The target was acyl-coenzyme A thioesterase THEM4 from Actinomycetes.

Target sequence: MICALRNFLDDVAAAAPDAATLVTLTDDLNRWAERLAESAVPERRQIFARRLDLPGRGQTMSPCFTPIAGDRETVTGTVTFGRYFLGGGGAVHGGAIPLLFDEVLGRLASSGGRAPARTAYLHTDFRSITPVGAELAVRAWFVSEQGRKRILRAELTHGDTLCAEAEGLFIELRPDQP

Starting minibinder: GRILYIGGFKVDLSRDEKGHKKMKVHPDAFDDEDDYDEDKFDKYEGNFRYVLFYLYQNVSDFFDFQ

Predicted starting complex, target first:
Amino acid sequence: MICALRNFLDDVAAAAPDAATLVTLTDDLNRWAERLAESAVPERRQIFARRLDLPGRGQTMSPCFTPIAGDRETVTGTVTFGRYFLGGGGAVHGGAIPLLFDEVLGRLASSGGRAPARTAYLHTDFRSITPVGAELAVRAWFVSEQGRKRILRAELTHGDTLCAEAEGLFIELRPDQP
Amino acid sequence: GRILYIGGFKVDLSRDEKGHKKMKVHPDAFDDEDDYDEDKFDKYEGNFRYVLFYLYQNVSDFFDFQ
Repeated sequence: MICALRNFLDDVAAAAPDAATLVTLTDDLNRWAERLAESAVPERRQIFARRLDLPGRGQTMSPCFTPIAGDRETVTGTVTFGRYFLGGGGAVHGGAIPLLFDEVLGRLASSGGRAPARTAYLHTDFRSITPVGAELAVRAWFVSEQGRKRILRAELTHGDTLCAEAEGLFIELRPDQP
Repeated sequence: GRILYIGGFKVDLSRDEKGHKKMKVHPDAFDDEDDYDEDKFDKYEGNFRYVLFYLYQNVSDFFDFQ
């Protein structure tokens, strides 16, 4: 369902439908919303954005990173930004790139049997334009791990071109933290 | 550069010497490169992901063409 919704959002972002199509589409969306409301659950049972086993963690609010390889300290994979994330001139909106990095770095930071950690800082450097629709490479790795502090870095590349890079500090949660 | 304070976080939007954009996001009680006191950080209740979504939605002029 979420992968189909991501594709739908890309199509919505790209389309300029006529008035009759807009009316029909609105009616269809409202009908589906009513049907979904019949299956509503309390927050503690929510699956949206909570399924680490699903593509993109089962959510649409941030880009979908596809891991390919890794170990306890590294991950590599790919991302393709659809039209939903367009800024302008064929380029990904720059705000989407820190969202990608927080997702990738945060997942790696809390992986490998580690206790959960949360983001303390994220620093992003924008090096070149990131194209919409291109398959991009992502690489992330631990720089240091001392006490409760985990420092990680990531790079986003298109072929040989570095599009952006980031450094994040993640701090391990205490056992009584949410 | 531009400094914003959002949800308990400080956001520094700037450019380097070559004109490339930079963004730094961290809790507002810390300087960018400070050694983070873990007990001080534990007291922060801010939602980091909210700040990133806010920047995406509301600071388009900095991000539109990277």

Every structure and binding effect described here was computed, not measured.

## Candidate 1

For V25→F/D32→N/Y36→F, the model expected binding to fall sharply from the starting design, which remained the reference. F25 added packing against target L122, and N32 had no steady contact. In a binder loop, F36 kept much of the tyrosine's packing but lost Y121 and a backbone hydrogen bond to target K149. Those losses may have mattered, though no swap was tested alone.

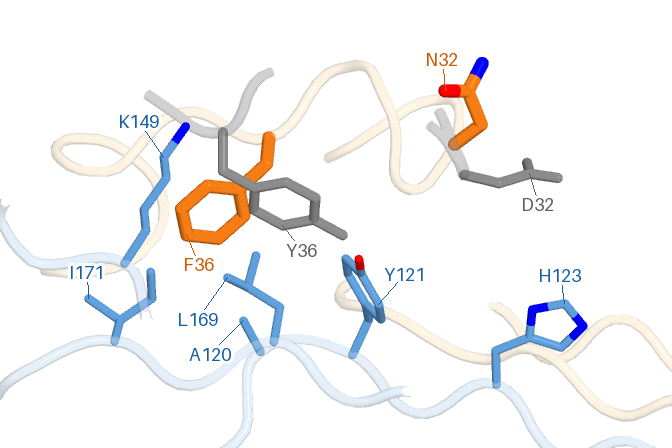
Y36→F and D32→N near target Y121, H123 and K149, with old side chains gray, new ones orange and target residues blue. Each close-up shows one of several predicted models, with close polar atoms joined by dashes; the text goes by what most predictions agree on, which may be fewer bonds.

## Candidate 2

Y44→F/D64→K made predicted binding stronger, and this became the reference. F44 kept the backbone hydrogen bond to target R118, which needs no tyrosine hydroxyl. In the binder's third helix, D64 had only grazed the target, whereas K64 formed a backbone-to-backbone hydrogen bond with its loop residue G88, a plausible source of the gain.

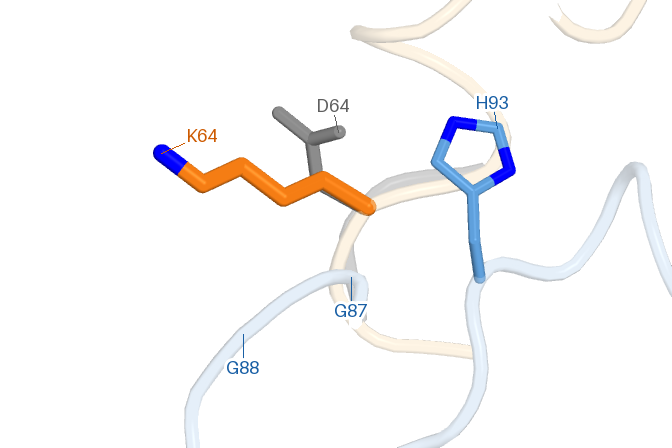
D64→K beside target G87, G88 and H93.

## Candidate 3

Our model suggested that F48→V/F63→T/Q66→T left target recognition about the same, so the reference stayed. The smaller V48 reached only target T119, T63 retained only H93, and T66 remained peripheral. Binder F62 picked up packing on target F126, perhaps compensating for the missing ring at 63.

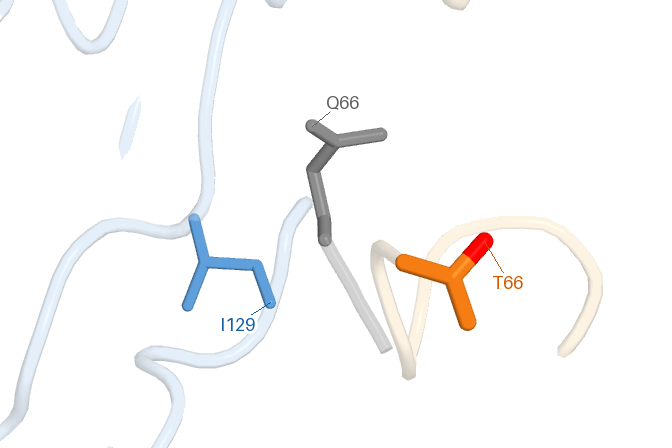
Q66→T near target I129, with the old binder laid onto the new pose.

## Candidate 4

F53→M/K64→Y probably left the binder holding on about as tightly, by prediction, and was not kept. In the second helix, M53 retained target L99 but lost M61. Y64 traded the backbone bond for packing on target G87 and G88. Either both positions were tolerant or the effects cancelled.

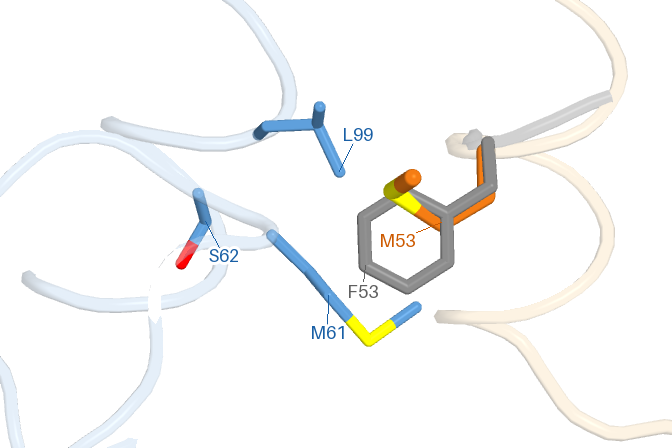
F53→M beside target M61 and L99.

## Candidate 5

Against the reference, F48→K/R49→Q/F53→L came out worse in predicted binding and was dropped. K48 gained a salt bridge to target D102 and a hydrogen bond to T119, but gave up packing on Y121 and L122. Q49 lost arginine's salt bridge to target E103, and L53 lost M61. The new polar contacts apparently did not repay those losses.

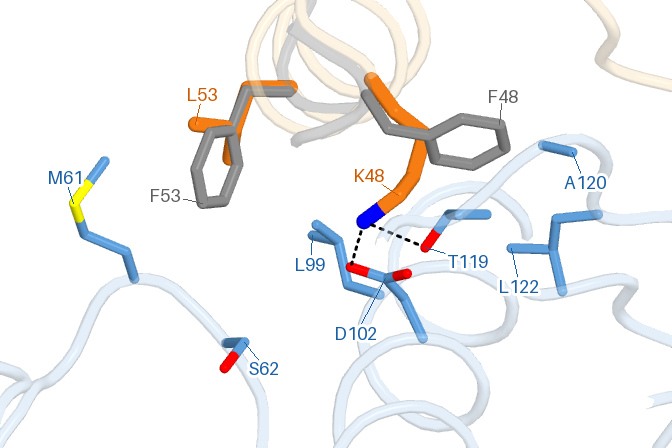
F48→K and F53→L near target M61, L99, D102 and T119.

## Candidate 6

Y36→F/F48→Y/Q66→M was rated as probably a much worse binder and was discarded. F36 again lost target Y121 and the bond to K149. Y48 hydrogen-bonded to the backbone of target A120 but left L122, while M66 gained contacts with G94, F126 and T130. Sharing Y36→F with candidate 1 made that swap a suspect, without proving it responsible.

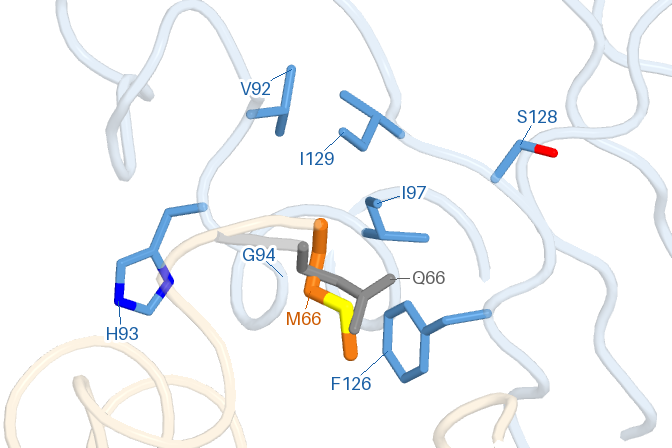
Q66→M near target G94, F126 and I129.

## Candidate 7

For M23→L/E33→D/F48→L, the model expected binding to rise, making this the new reference. L23 preserved packing on target P98 and backbone pairing with T124, and position 33 still had no steady contact. L48 covered target T119, Y121 and L122 just as phenylalanine had, so an aromatic ring seemed unnecessary. Binder V25 and H26 gained contacts with target H123, possibly reflecting a better-seated strand.

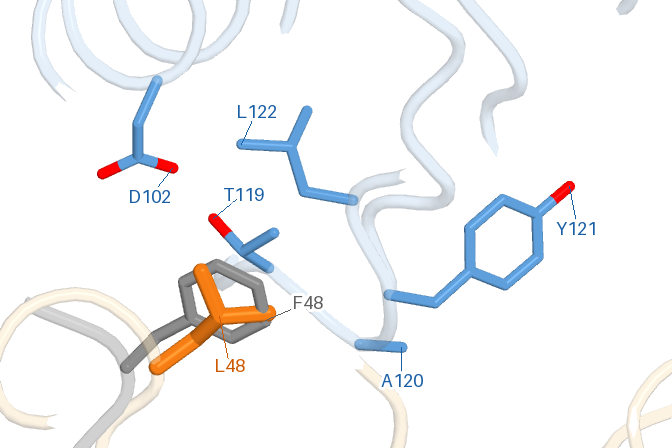
F48→L against target T119, Y121 and L122.

## Candidate 8

Y56→S/F65→N made little difference to predicted binding, and the reference stood. Y56, in the second helix, had packed against target F85, H93, G95 and L99, while serine reached only G95. N65 gave up packing on the target's G88 and G89. The contacts did not explain why these losses cost so little.

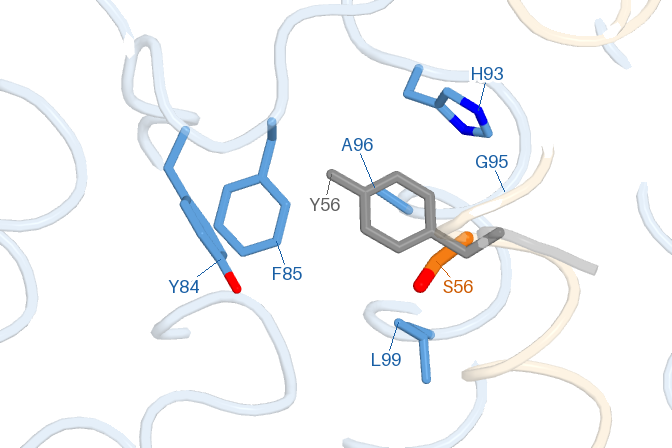
Y56→S near target F85, H93, G95 and L99.

## Candidate 9

Our model suggested that K21→E/D42→N greatly hindered recognition, so neither was kept. E21 preserved backbone pairing and packing with target F126 despite the reversed charge. D42, in the first helix, had formed salt bridges with target R148 and R174, and neutral N42 contacted Q177 instead. Binder F41 also lost its backbone bond to target R118. Removing an acid from this basic patch seemed the likelier cause.

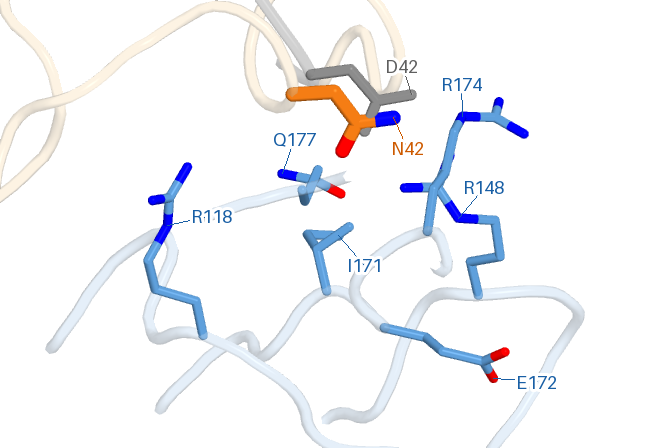
D42→N near target R148, R174 and Q177.

## Candidate 10

Y36→I/S60→D/F65→N probably left the binder gripping more tightly, according to the model, and it became the reference. I36 packed only on target L169 but, unlike F36, preserved the backbone bond to K149, suggesting that this bond mattered more than a ring. D60 hydrogen-bonded to target H93, which serine had merely brushed, and binder D39 gained a salt bridge to target R148 as E38 lost one. N65 loosened contact with the target's glycines, as before.

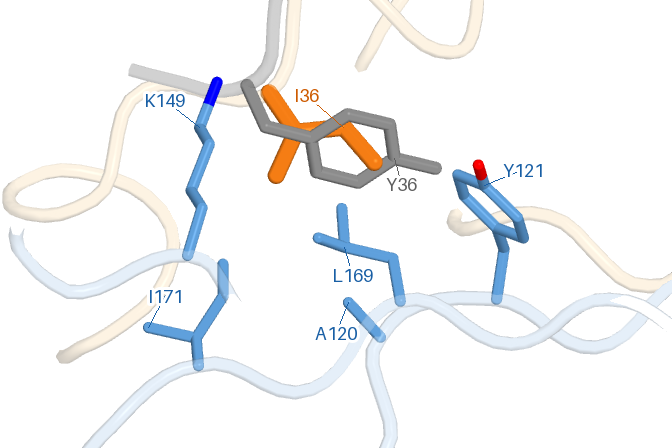
Y36→I near target Y121, K149 and L169.

## Candidate 11

Compared with the reference, K21→W/V25→M/F63→G came out far worse in predicted binding and was dropped. W21 and M25 maintained strand pairing. G63 kept its backbone bond to target G94 but lost all the ring's packing, and binder D60 lost target H93. Since threonine had been tolerated at 63 in candidate 3, the trouble may have been glycine's missing side chain and helix-loosening flexibility, or the accompanying swaps.

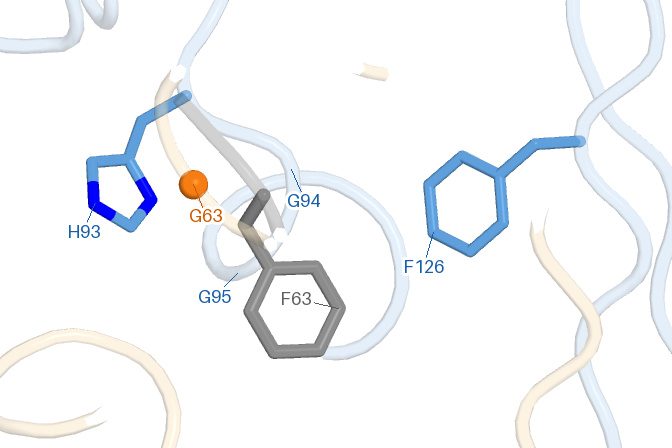
F63→G beside target H93, G94, G95 and F126.

## Candidate 12

F44→V/Y56→F/D60→E was judged a probable step down in binding, leaving the reference unchanged. V44 kept the backbone bond to target R118, and F56 extended its packing to Y84 and L99. E60, however, lost the hydrogen bond to target H93. The same charge on a longer side chain may have fitted that histidine less well.

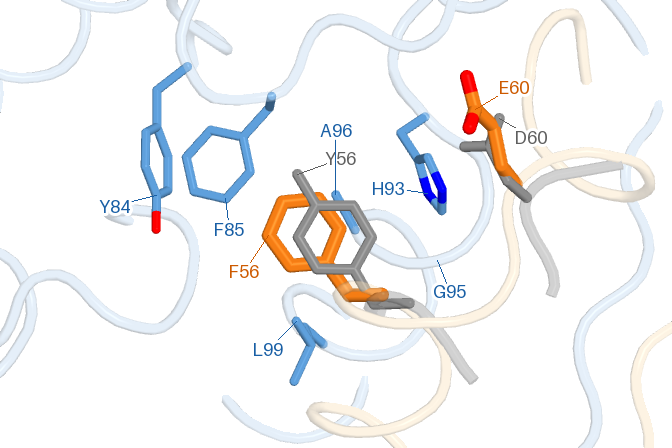
Y56→F and D60→E near target Y84, F85, H93 and L99.

## Candidate 13

For K22→Q/K24→R/P27→G, the model expected binding to fall, and these swaps in the binder's third strand were set aside. Q22 stayed peripheral, R24 added a salt bridge to target D125, and G27 replaced packing on A120 with a backbone bond. Further along, binder I36 lost its bond to target K149, and E38 lost packing on R148 and K149. Removing proline's rigidity may have unsettled that stretch.

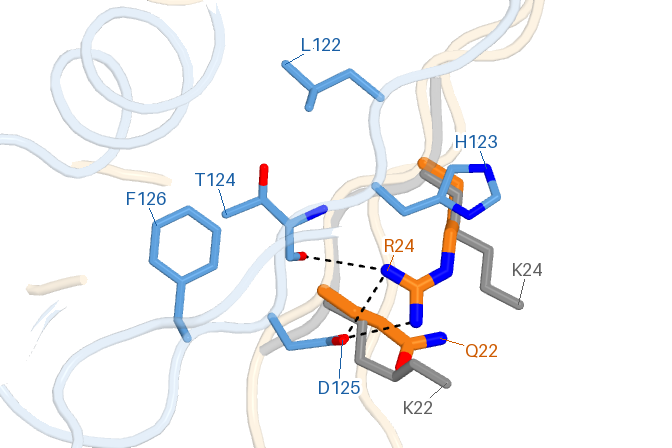
K24→R and K22→Q along target H123, T124 and D125.

## Candidate 14

F41→H/F44→L/Q66→E made predicted binding much weaker and was not carried forward. The more polar H41 still packed on target A120 and I171 but lost its packing and backbone bond with R118. L44 also lost its bond to that arginine, and E66 withdrew from target G94 and F126. Releasing R118 was a plausible cause.

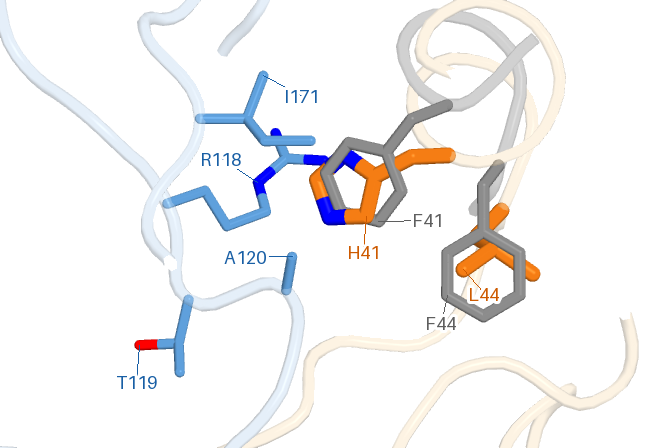
F41→H and F44→L near target R118, A120 and I171.

## Candidate 15

Our model suggested that F9→L/D33→E/Q66→R severely hindered recognition, so the reference held. Binder positions 9 and 33 had little or no contact before or after. R66 moved from target G94 and F126 to I129. The I36 bond to target K149 and the D39 salt bridge to R148 also disappeared, although local contacts did not explain why.

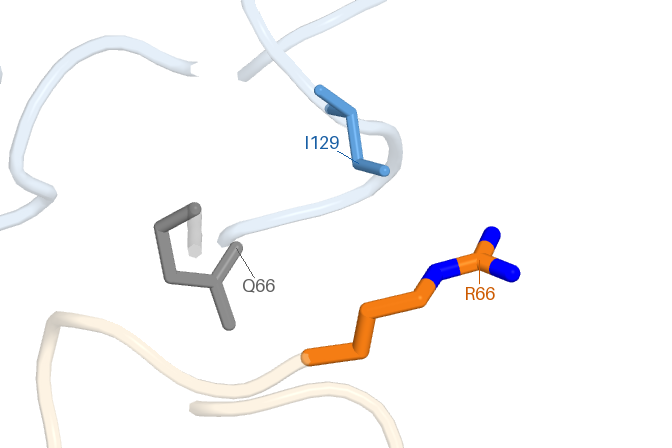
Q66→R near target I129, with the old binder laid onto the new pose.

## Candidate 16

L48→K/R49→W/N65→D probably left the binder holding far less tightly, by prediction, and was discarded. As in candidate 5, K48 paired with target D102 at the expense of Y121 and L122. W49 forfeited salt bridges to target D102 and E103, and D65 had no steady contact. Lysine at 48 again appeared unable to cover for the missing arginine and lost packing.

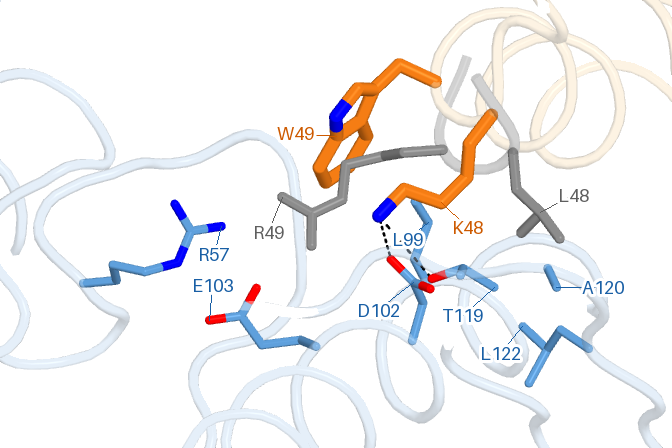
L48→K and R49→W near target D102, E103 and T119.

## What the predictions favored

The best design overall was candidate 10, carrying M23→L/E33→D/Y36→I/Y44→F/F48→L/S60→D/D64→K/F65→N. Its predicted binding was far better than the start's, with a confidently modelled interface.

Final minibinder: GRILYIGGFKVDLSRDEKGHKKLKVHPDAFDDDDDIDEDKFDKFEGNLRYVLFYLYQNVDDFFKNQ

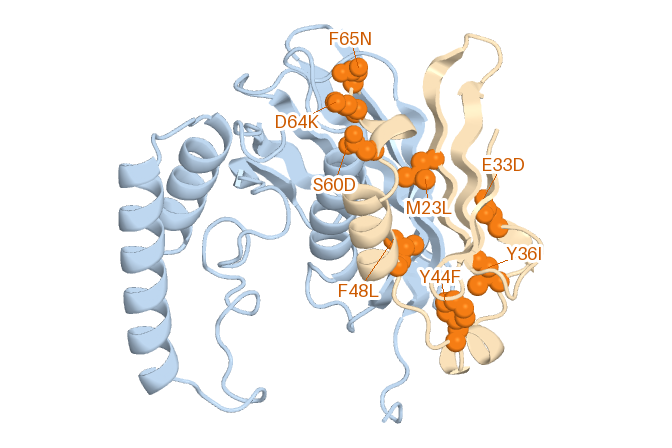
The final complex, with the target pale blue, the binder pale orange and side chains that differ from the start as orange spheres.

Because swaps always came in groups, the preferences for single positions remained inferences. The predictions favored a binder strand at 21, 23 and 25 pairing with target F126, T124 and L122, along with backbone bonds from I36 to target K149 and from F41 and F44 to target R118.

They also favored complementary charges: aspartates at binder 39 and 42 facing target R148 and R174, and arginine at 49 facing D102 and E103. The short aspartate at 60 suited target H93.

Nonpolar packing came from binder F41 on target A120 and I171, L48 on T119 through L122, L23 and L52 on P98, and F63 around H93 and F126. Binder positions 53, 56 and 65 appeared more forgiving.

The predictions argued against neutralizing binder 42, replacing R49, and placing phenylalanine at 36, histidine at 41, lysine at 48 or glycine at 27 or 63. New contacts seldom helped predicted binding when they came at the cost of these anchors.